Student: The target is 2-amino-1-hydroxyethylphosphonate dioxygenase (glycine-forming), with this sequence: MALTVEEIHGLYREHGHVAYSGEPVTQLEHALQSGLLAEAAGAHEALVAAAFLHDLGHLLNRQGETPSARGIDDLHQYYVLPFLRPLFSDAVLEPIRLHVDAKRCLCRTDAGYFESLSPDSVRSLALQGGIFSEEEMTAFLQRPFAVDALRLRRWDDTAKEEGKVTPDLAHYMAIVARQVRAA

The starting nanobody, numbered sequentially along its chain, is: EVQLVESGGGLVQPGGSLTLSCAASGFTFSLSLMAWYRQAPGKKRELVAGIFPEGIPFYMDSVKGRFTISRDNAKNSVYLQMNSLRAEDTAVYYCARLLSQTSFATDEYDSWGQGTLVTVSS

Predicted complex (target, then binder):
């Protein structure tokens, strides 16, 4: 239940050109723009790798490697982490895991954020437990990597600009390769 | 060297308003997530509000709708406009930078500045 860096590269090369959730970008373009936003923000490379990789689970579902729930695509992100856990430290994995909870947090803390969510994001929010309670928000904000998760969530929401110039796949895969834990 | 200097605190009646300021130097302010924390007597220091580098704010429930955080990247400053002040808002208010920290938990911070005291008299 583990991916290699070369298999991750291949998933983007072979399947990355599919549309991203009704937006004017592909899955690969969304990943590239997420990585660029993280780099432009001065994030360290582990968080840049997390931003690039955060939607990898959508590429795995298209291969039938994880069971599909009845059209509930956002839960697939939780399935990708077991495949990545042998490769990466918490500095990569925790921002990815927590960025889903960051959505629940932002819905509570920013009055306009919920209204800006796509229909798919609203559906997944409900399945993930809805808008955070005050207690849940307070606990989330205390967690290690909560800052990184909130930053990643903002980049995720932004990374859908048609025709945006970014570094290429090889650029971000080099960053990803550098984040692999020493054996 | 990193410096965060808070100002603007004072004594105010319930329902009143104050504007807090934080002047920052010694780091790349425009790339930093900035936050206000407060500590009431006998209480743990708590997050009040934060603002992302691009100017998008977020608020804890206790202050949402009453406080407004803003930033001026040209002046390396962050502000907290406090309206409809209540007795429970009495605290020392601290500005913080979250560039290298991965958490809002205060036990990750080595040091805090002097802060600025806000007293809301009942």
């Amino acid at each position: 239940m583990a991916l290699t860096v070369e298999e991750i590269h291949g998933l983007y090369r072979e399947h990355g050109h599919v549309a991203y959730s009704g937006e004017p970008v592909t899955q690969l373009e969304h990943a590239l723009q997420s990585g660029l936003l993280a780099e432009a923000a001065g994030a360290h490379e582990a968080l840049v790798a997390a931003a690039f990789l955060h939607d990898l689970g959508h590429l795995l579902n298209r291969q039938g490697e994880t069971p599909s729930a009845r059209g509930i695509d956002d839960l697939h992100q939780y399935y990708v982490l077991p495949f990545l856990r042998p490769l990466f430290s918490d500095a990569v994995l925790e921002p990815i895991r927590l960025h889903v909870d960051a959505k629940r947090c932002l819905c509570r803390t920013d009055a306009g954020y919920f209204e800006s969510l796509s229909p798919d994001s609203v559906r997944s929010l409900a399945l993930q437990g809805g808008i955070f309670s005050e207690e849940e928000m307070t606990a989330f904000l205390q967690r290690p990597f909560a800052v990184d998760a909130l930053r990643l969530r903002r980049w995720d929401d932004t990374a859908k600009e048609e025709g945006k110039v970014t570094p290429d796949l090889a650029h971000y895969m080099a960053i990803v390769a550098r984040q692999v834990r020493a054996a | 060297e990193v410096q965060l200097v808070e100002s603007g605190g004072g004594l105010v009646q319930p329902g009143g308003s104050l504007t807090l300021s934080c002047a920052a130097s010694g780091f790349t302010f425009s790339l930093s997530l900035m936050a206000w924390y407060r500590q009431a007597p006998g209480k743990k220091r708590e997050l009040v509000a934060g603002i992302f580098p691009e100017g998008i704010p977020f608020y804890m429930d206790s202050v949402k709708g009453r406080f407004t955080i803003s930033r001026d990247n040209a002046k390396n400053s962050v502000y907290l406009q406090m309206n409809s002040l209540r007795a429970e808002d009495t605290a020392v208010y601290y500005c913080a930078r979250l560039l290298s920290q991965t958490s809002f938990a205060t036990d990750e911070y080595d040091s805090w500045g002097q802060g600025t005291l806000v007293t809301v008299s009942s």

Tutor: All the structures and binding outcomes here are computed predictions rather than measurements.

Student: What does the replacement F104M do in the binder's CDR3?

Tutor: It comes out far behind in the prediction. F104 rests against target L141, V147 and L150 and makes a backbone hydrogen bond with L141. The methionine design has no reliable pose, so we can only infer that a flexible chain fills this hydrophobic patch less well than a broad ring.

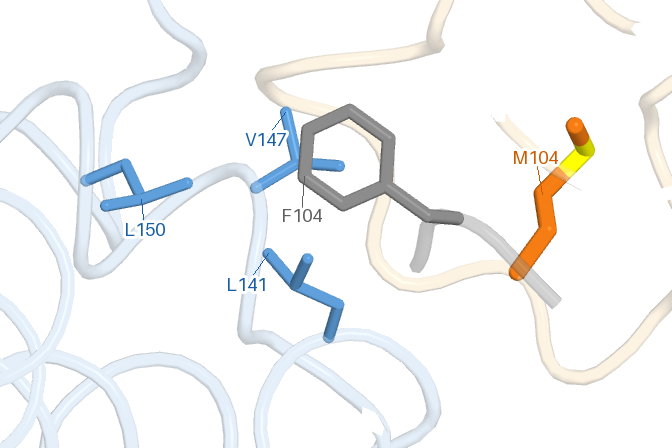
F104M near target L141, V147 and L150, with the old side chain gray, the new one orange and target residues blue. Dashes in these pictures mark polar contacts in a single prediction; the discussion ignores those that don't recur across predictions.

Student: What about Y59D, in CDR2?

Tutor: The prediction puts it far behind the start. Y59 only grazes target T109, and the aspartate design cannot be placed with confidence, so the contacts don't explain the loss. The tyrosine may help support the nanobody's own structure.

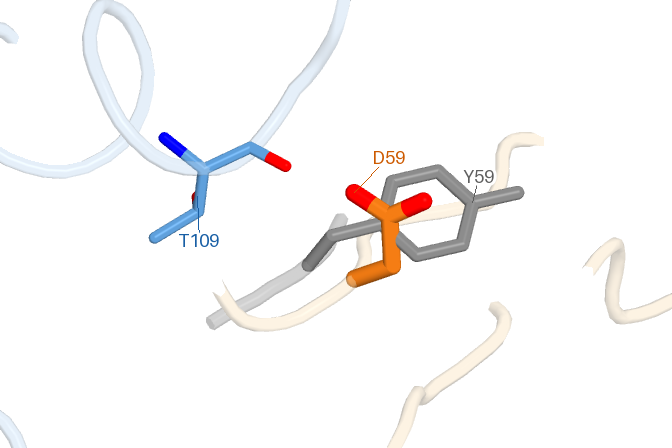
Y59D beside target T109.

Student: And next door, F58H?

Tutor: This also lands far behind in the prediction. F58 lies against target T109, while histidine yields no dependable pose. A more polar ring may be a poor match for that surface.

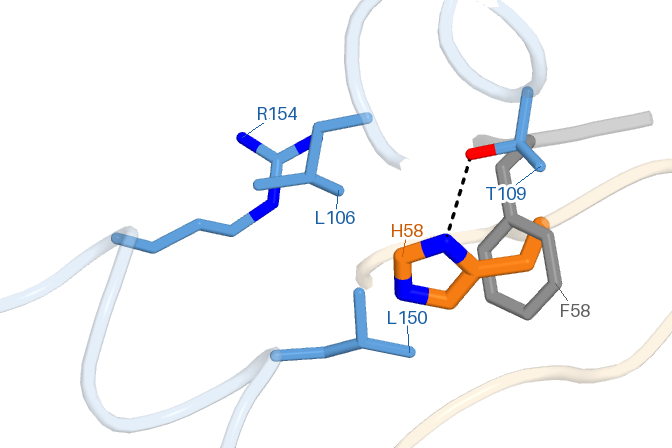
F58H with target L106, T109, L150 and R154.

Student: How does F58L fare?

Tutor: It comes out ahead in the prediction and becomes the working design. Leucine keeps the contact with target T109 and also reaches L141. Elsewhere, binder P57 settles against target D110, and binder T102 gains a hydrogen bond to the backbone of target F145. Taken with histidine, this suggests that nonpolar character and fit matter more here than a ring.

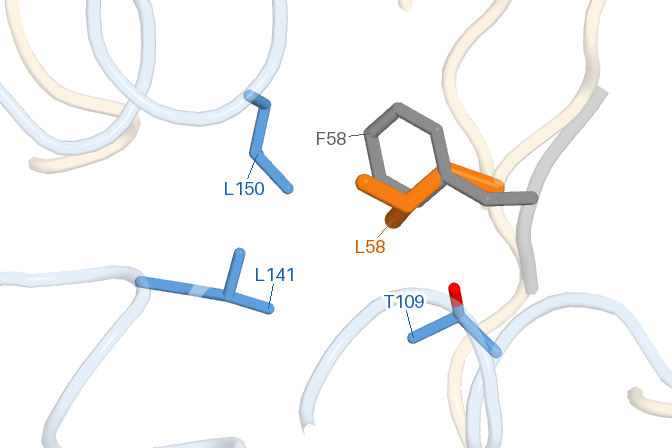
F58L with target T109, L141 and L150.

Student: What happens with E54D, also in CDR2?

Tutor: It comes out about level in the prediction, so E54 stays. The glutamate only brushes target R154, whereas aspartate forms a salt bridge with it. The new charge pair may gain little more than it costs to displace the surrounding water.

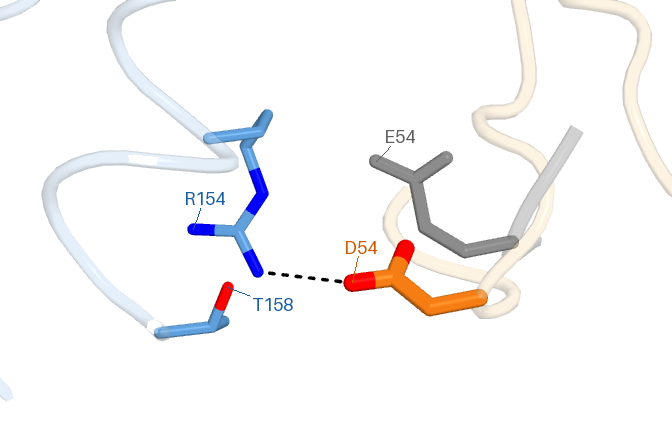
E54D near target R154 and T158.

Student: And S103T, in CDR3?

Tutor: The prediction is again roughly a tie, and serine remains. Both residues hydrogen-bond to the backbone of target Q142 and R143. Threonine retains a hydroxyl, and its extra methyl group appears to add little.

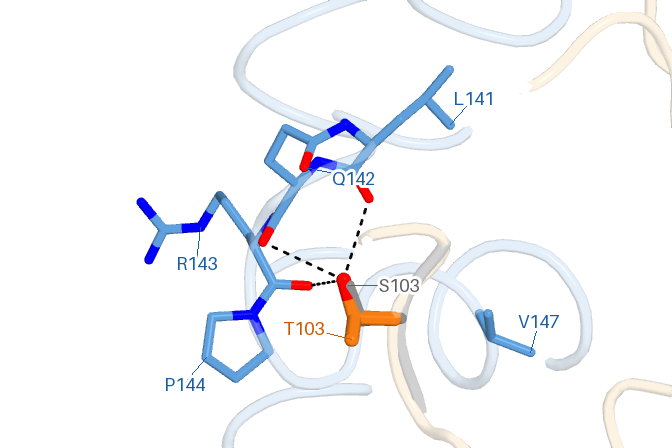
S103T with target L141, Q142, R143, P144 and V147.

Student: What about S103Y?

Tutor: That design falls far behind in the prediction. Tyrosine lies against target Q142, R143 and P144 but gives up serine's hydrogen bonds. Binder E54 gains a salt bridge with target R151, yet binder L31 and P57 lose their contacts with target A41 and D110, and binder T102 loses its added bond to F145. The bulky ring probably shifts the binder, disturbing even distant contacts.

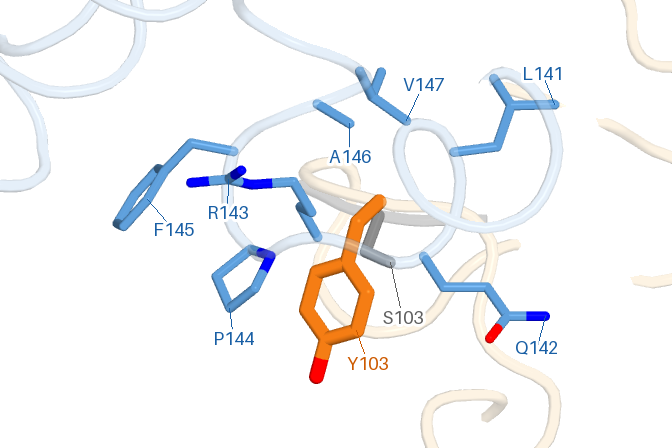
S103Y beside the target stretch from L141 to V147.

Student: Over in CDR1, what does L31E do?

Tutor: It finishes about even in the prediction and is not kept. Glutamate touches target A41 as leucine does, plausibly through the carbon portion of its side chain. Binder S103 loses its hydrogen bond to the backbone of target Q142, with no evident overall cost.

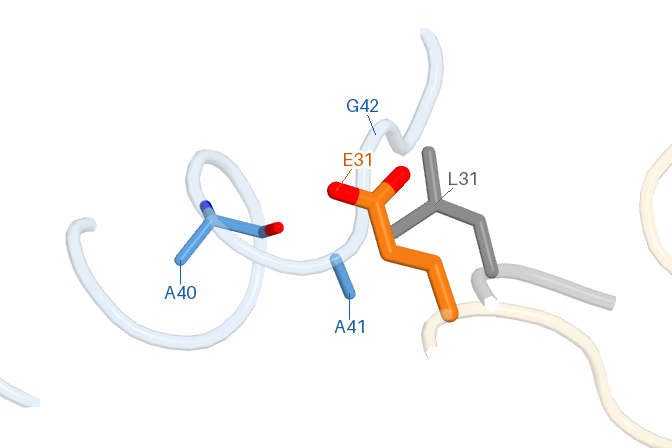
L31E with target A40, A41 and G42.

Student: How about Q101G, in CDR3?

Tutor: This one moves ahead in the prediction, so the working design now carries F58L and Q101G. Glutamine has only a glancing contact with target V147, while glycine's backbone hydrogen-bonds to target D148. Binder F52 also reaches target L106, binder L98 meets V147, and the backbone of binder L31 bonds to R151. In exchange, binder T102 loses its packing and added hydrogen bond with target F145, though their backbone pairing survives, and binder S103 loses its bond to Q142. Glycine allows backbone shapes that other residues resist, which may let the loop seat better.

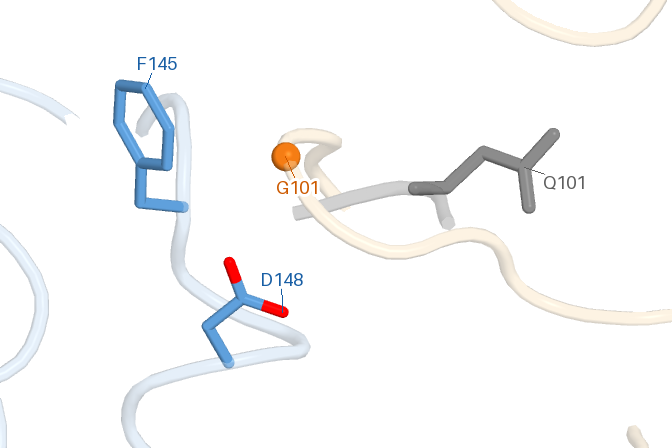
Q101G near target F145 and D148, with the old binder laid onto the new pose.

Student: What comes of F52E, in CDR2?

Tutor: It comes out behind in the prediction. F52 nestles among target L106, L150, R151 and R154. Glutamate touches V147 and R151 and forms a salt bridge with R154, but leaves the leucines. Binder L33 and A105 gain contacts with target V147 and Q142. However, binder E54 loses the salt bridge it has with R154 in the working design, and the backbone bonds from binder L31 to target R151 and binder Y59 to target T109 disappear. Matching the arginines' charge apparently cannot replace a ring covering nonpolar surface.

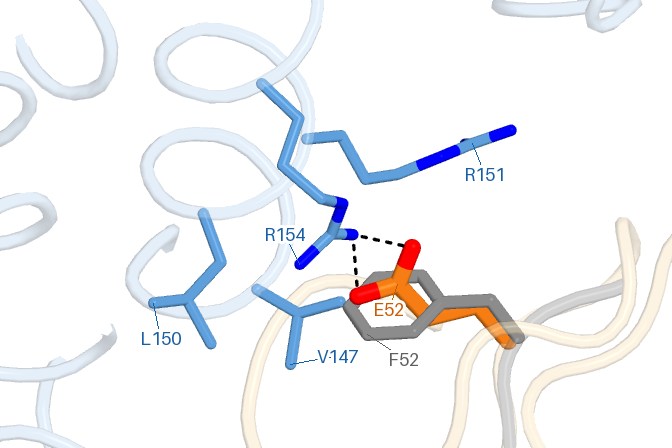
F52E with target V147, L150, R151 and R154, the old binder laid onto the new pose.

Student: And F52G?

Tutor: In the prediction it trails far behind, so F52 stays. Glycine keeps no stable contact with the target, and binder L31, E54 and Y59 lose the same interactions as with F52E. Binder L33 and L58 gain packing against target V147 and L141, and E54 pairs with target R151, but these do not compensate. Both replacements suggest that the ring anchors this part of the interface.

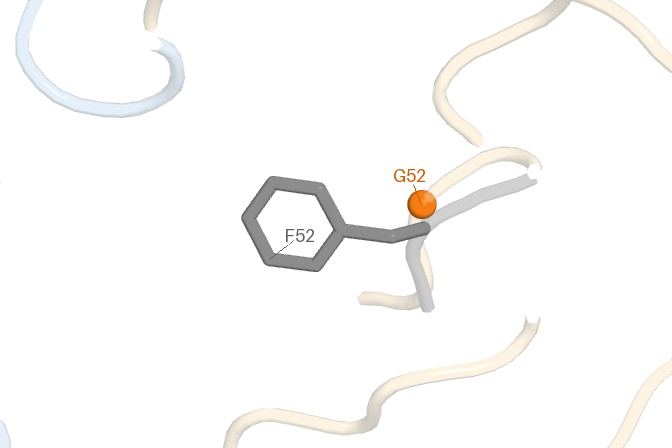
F52G, with the old binder laid onto the new pose and no target residue near enough to draw.

Student: What does T102D do in CDR3?

Tutor: It runs about level with the working design in the prediction and is not adopted. Both residues pair their backbone with that of target F145, A146 and V147. Aspartate and binder L33 add packing against V147, and binder G101 adds a backbone bond with F145. The main chain seems to do the work here, which would explain why either side chain serves.

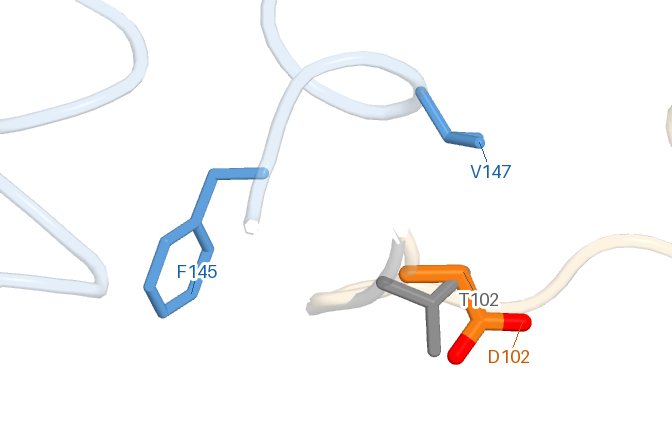
T102D beside target F145 and V147.

Student: Back in CDR1, what about L31R?

Tutor: The prediction places it ahead, and it joins F58L and Q101G in the working design. Arginine keeps the contact with target A41 and the backbone hydrogen bond to R151, and it also reaches G42. Its longer side chain may cover a little more of the place where that target helix turns into a loop.

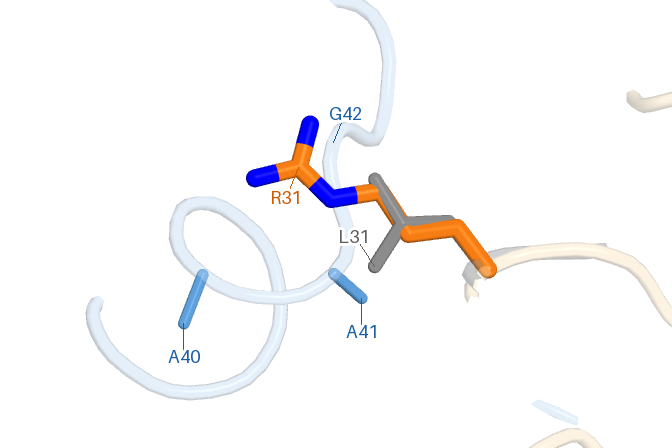
L31R with target A40, A41 and G42.

Student: What if the charge is reversed, with R31E?

Tutor: The two come out about even in the prediction, and R31 stays. Glutamate retains the contact with target A41 and the backbone bond to R151 but misses G42. So neither positive charge nor the G42 contact clearly explains arginine's advantage over leucine. Since glutamate also ties with leucine in an earlier design, any preference here deserves caution.

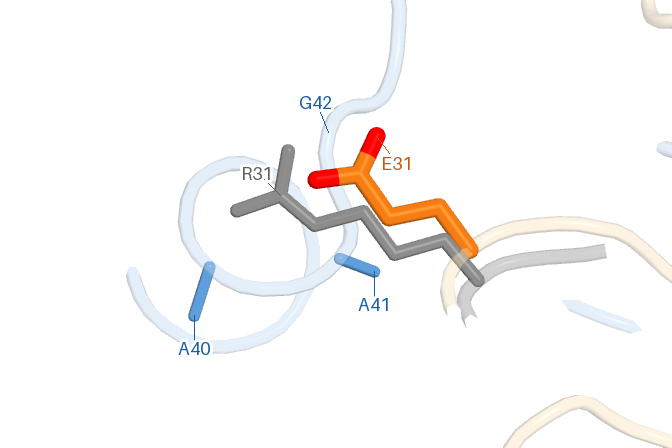
R31E with target A40, A41 and G42.

Student: And S103G, in CDR3?

Tutor: It ends up neither ahead nor behind in the prediction, so serine is retained. In this working design S103 rests against target Q142 and R143. Glycine instead makes a backbone bond with R143, and binder G101 gains one with target F145, while binder P57 loses touch with target D110. Alongside threonine and tyrosine, this suggests that small size matters more than a hydroxyl.

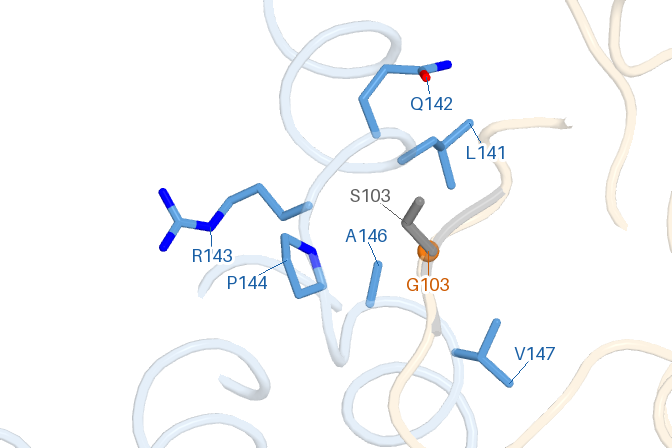
S103G with target L141, Q142, R143, P144, A146 and V147.

Student: Which design is best overall?

Tutor: The one carrying L31R, F58L and Q101G, which comes out far ahead of the start in the prediction and has a confidently modelled interface. Its sequence is: EVQLVESGGGLVQPGGSLTLSCAASGFTFSRSLMAWYRQAPGKKRELVAGIFPEGIPLYMDSVKGRFTISRDNAKNSVYLQMNSLRAEDTAVYYCARLLSGTSFATDEYDSWGQGTLVTVSS

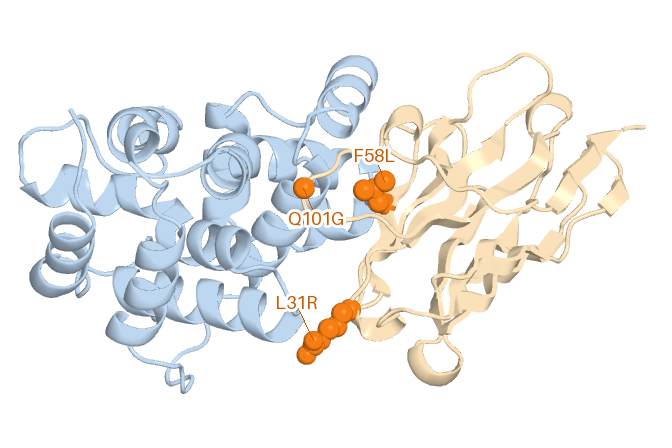
The whole final complex, with the target pale blue, the binder pale orange and the side chains that differ from the start as orange spheres.

Student: So what does this target want from a binder?

Tutor: The predictions favor aromatic anchors at binder positions 104 and 52: F104 on target L141, V147 and L150, and F52 among target L106, L150, R151 and R154. At binder position 58, beside target T109, they prefer leucine to either ring tried. They favor a CDR3 that binds through its backbone, with glycine at 101 bonding to target D148, position 102 pairing with target F145 through V147, and a small residue at 103.

Charge appears to matter less. Binder position 54 accepts either acidic residue near target R154, and at position 31 arginine is favored over leucine, though glutamate does about as well as arginine. The predictions argue against removing either anchor ring, even in exchange for a salt bridge, and against histidine at 58, aspartate in place of Y59, or a bulky ring at 103.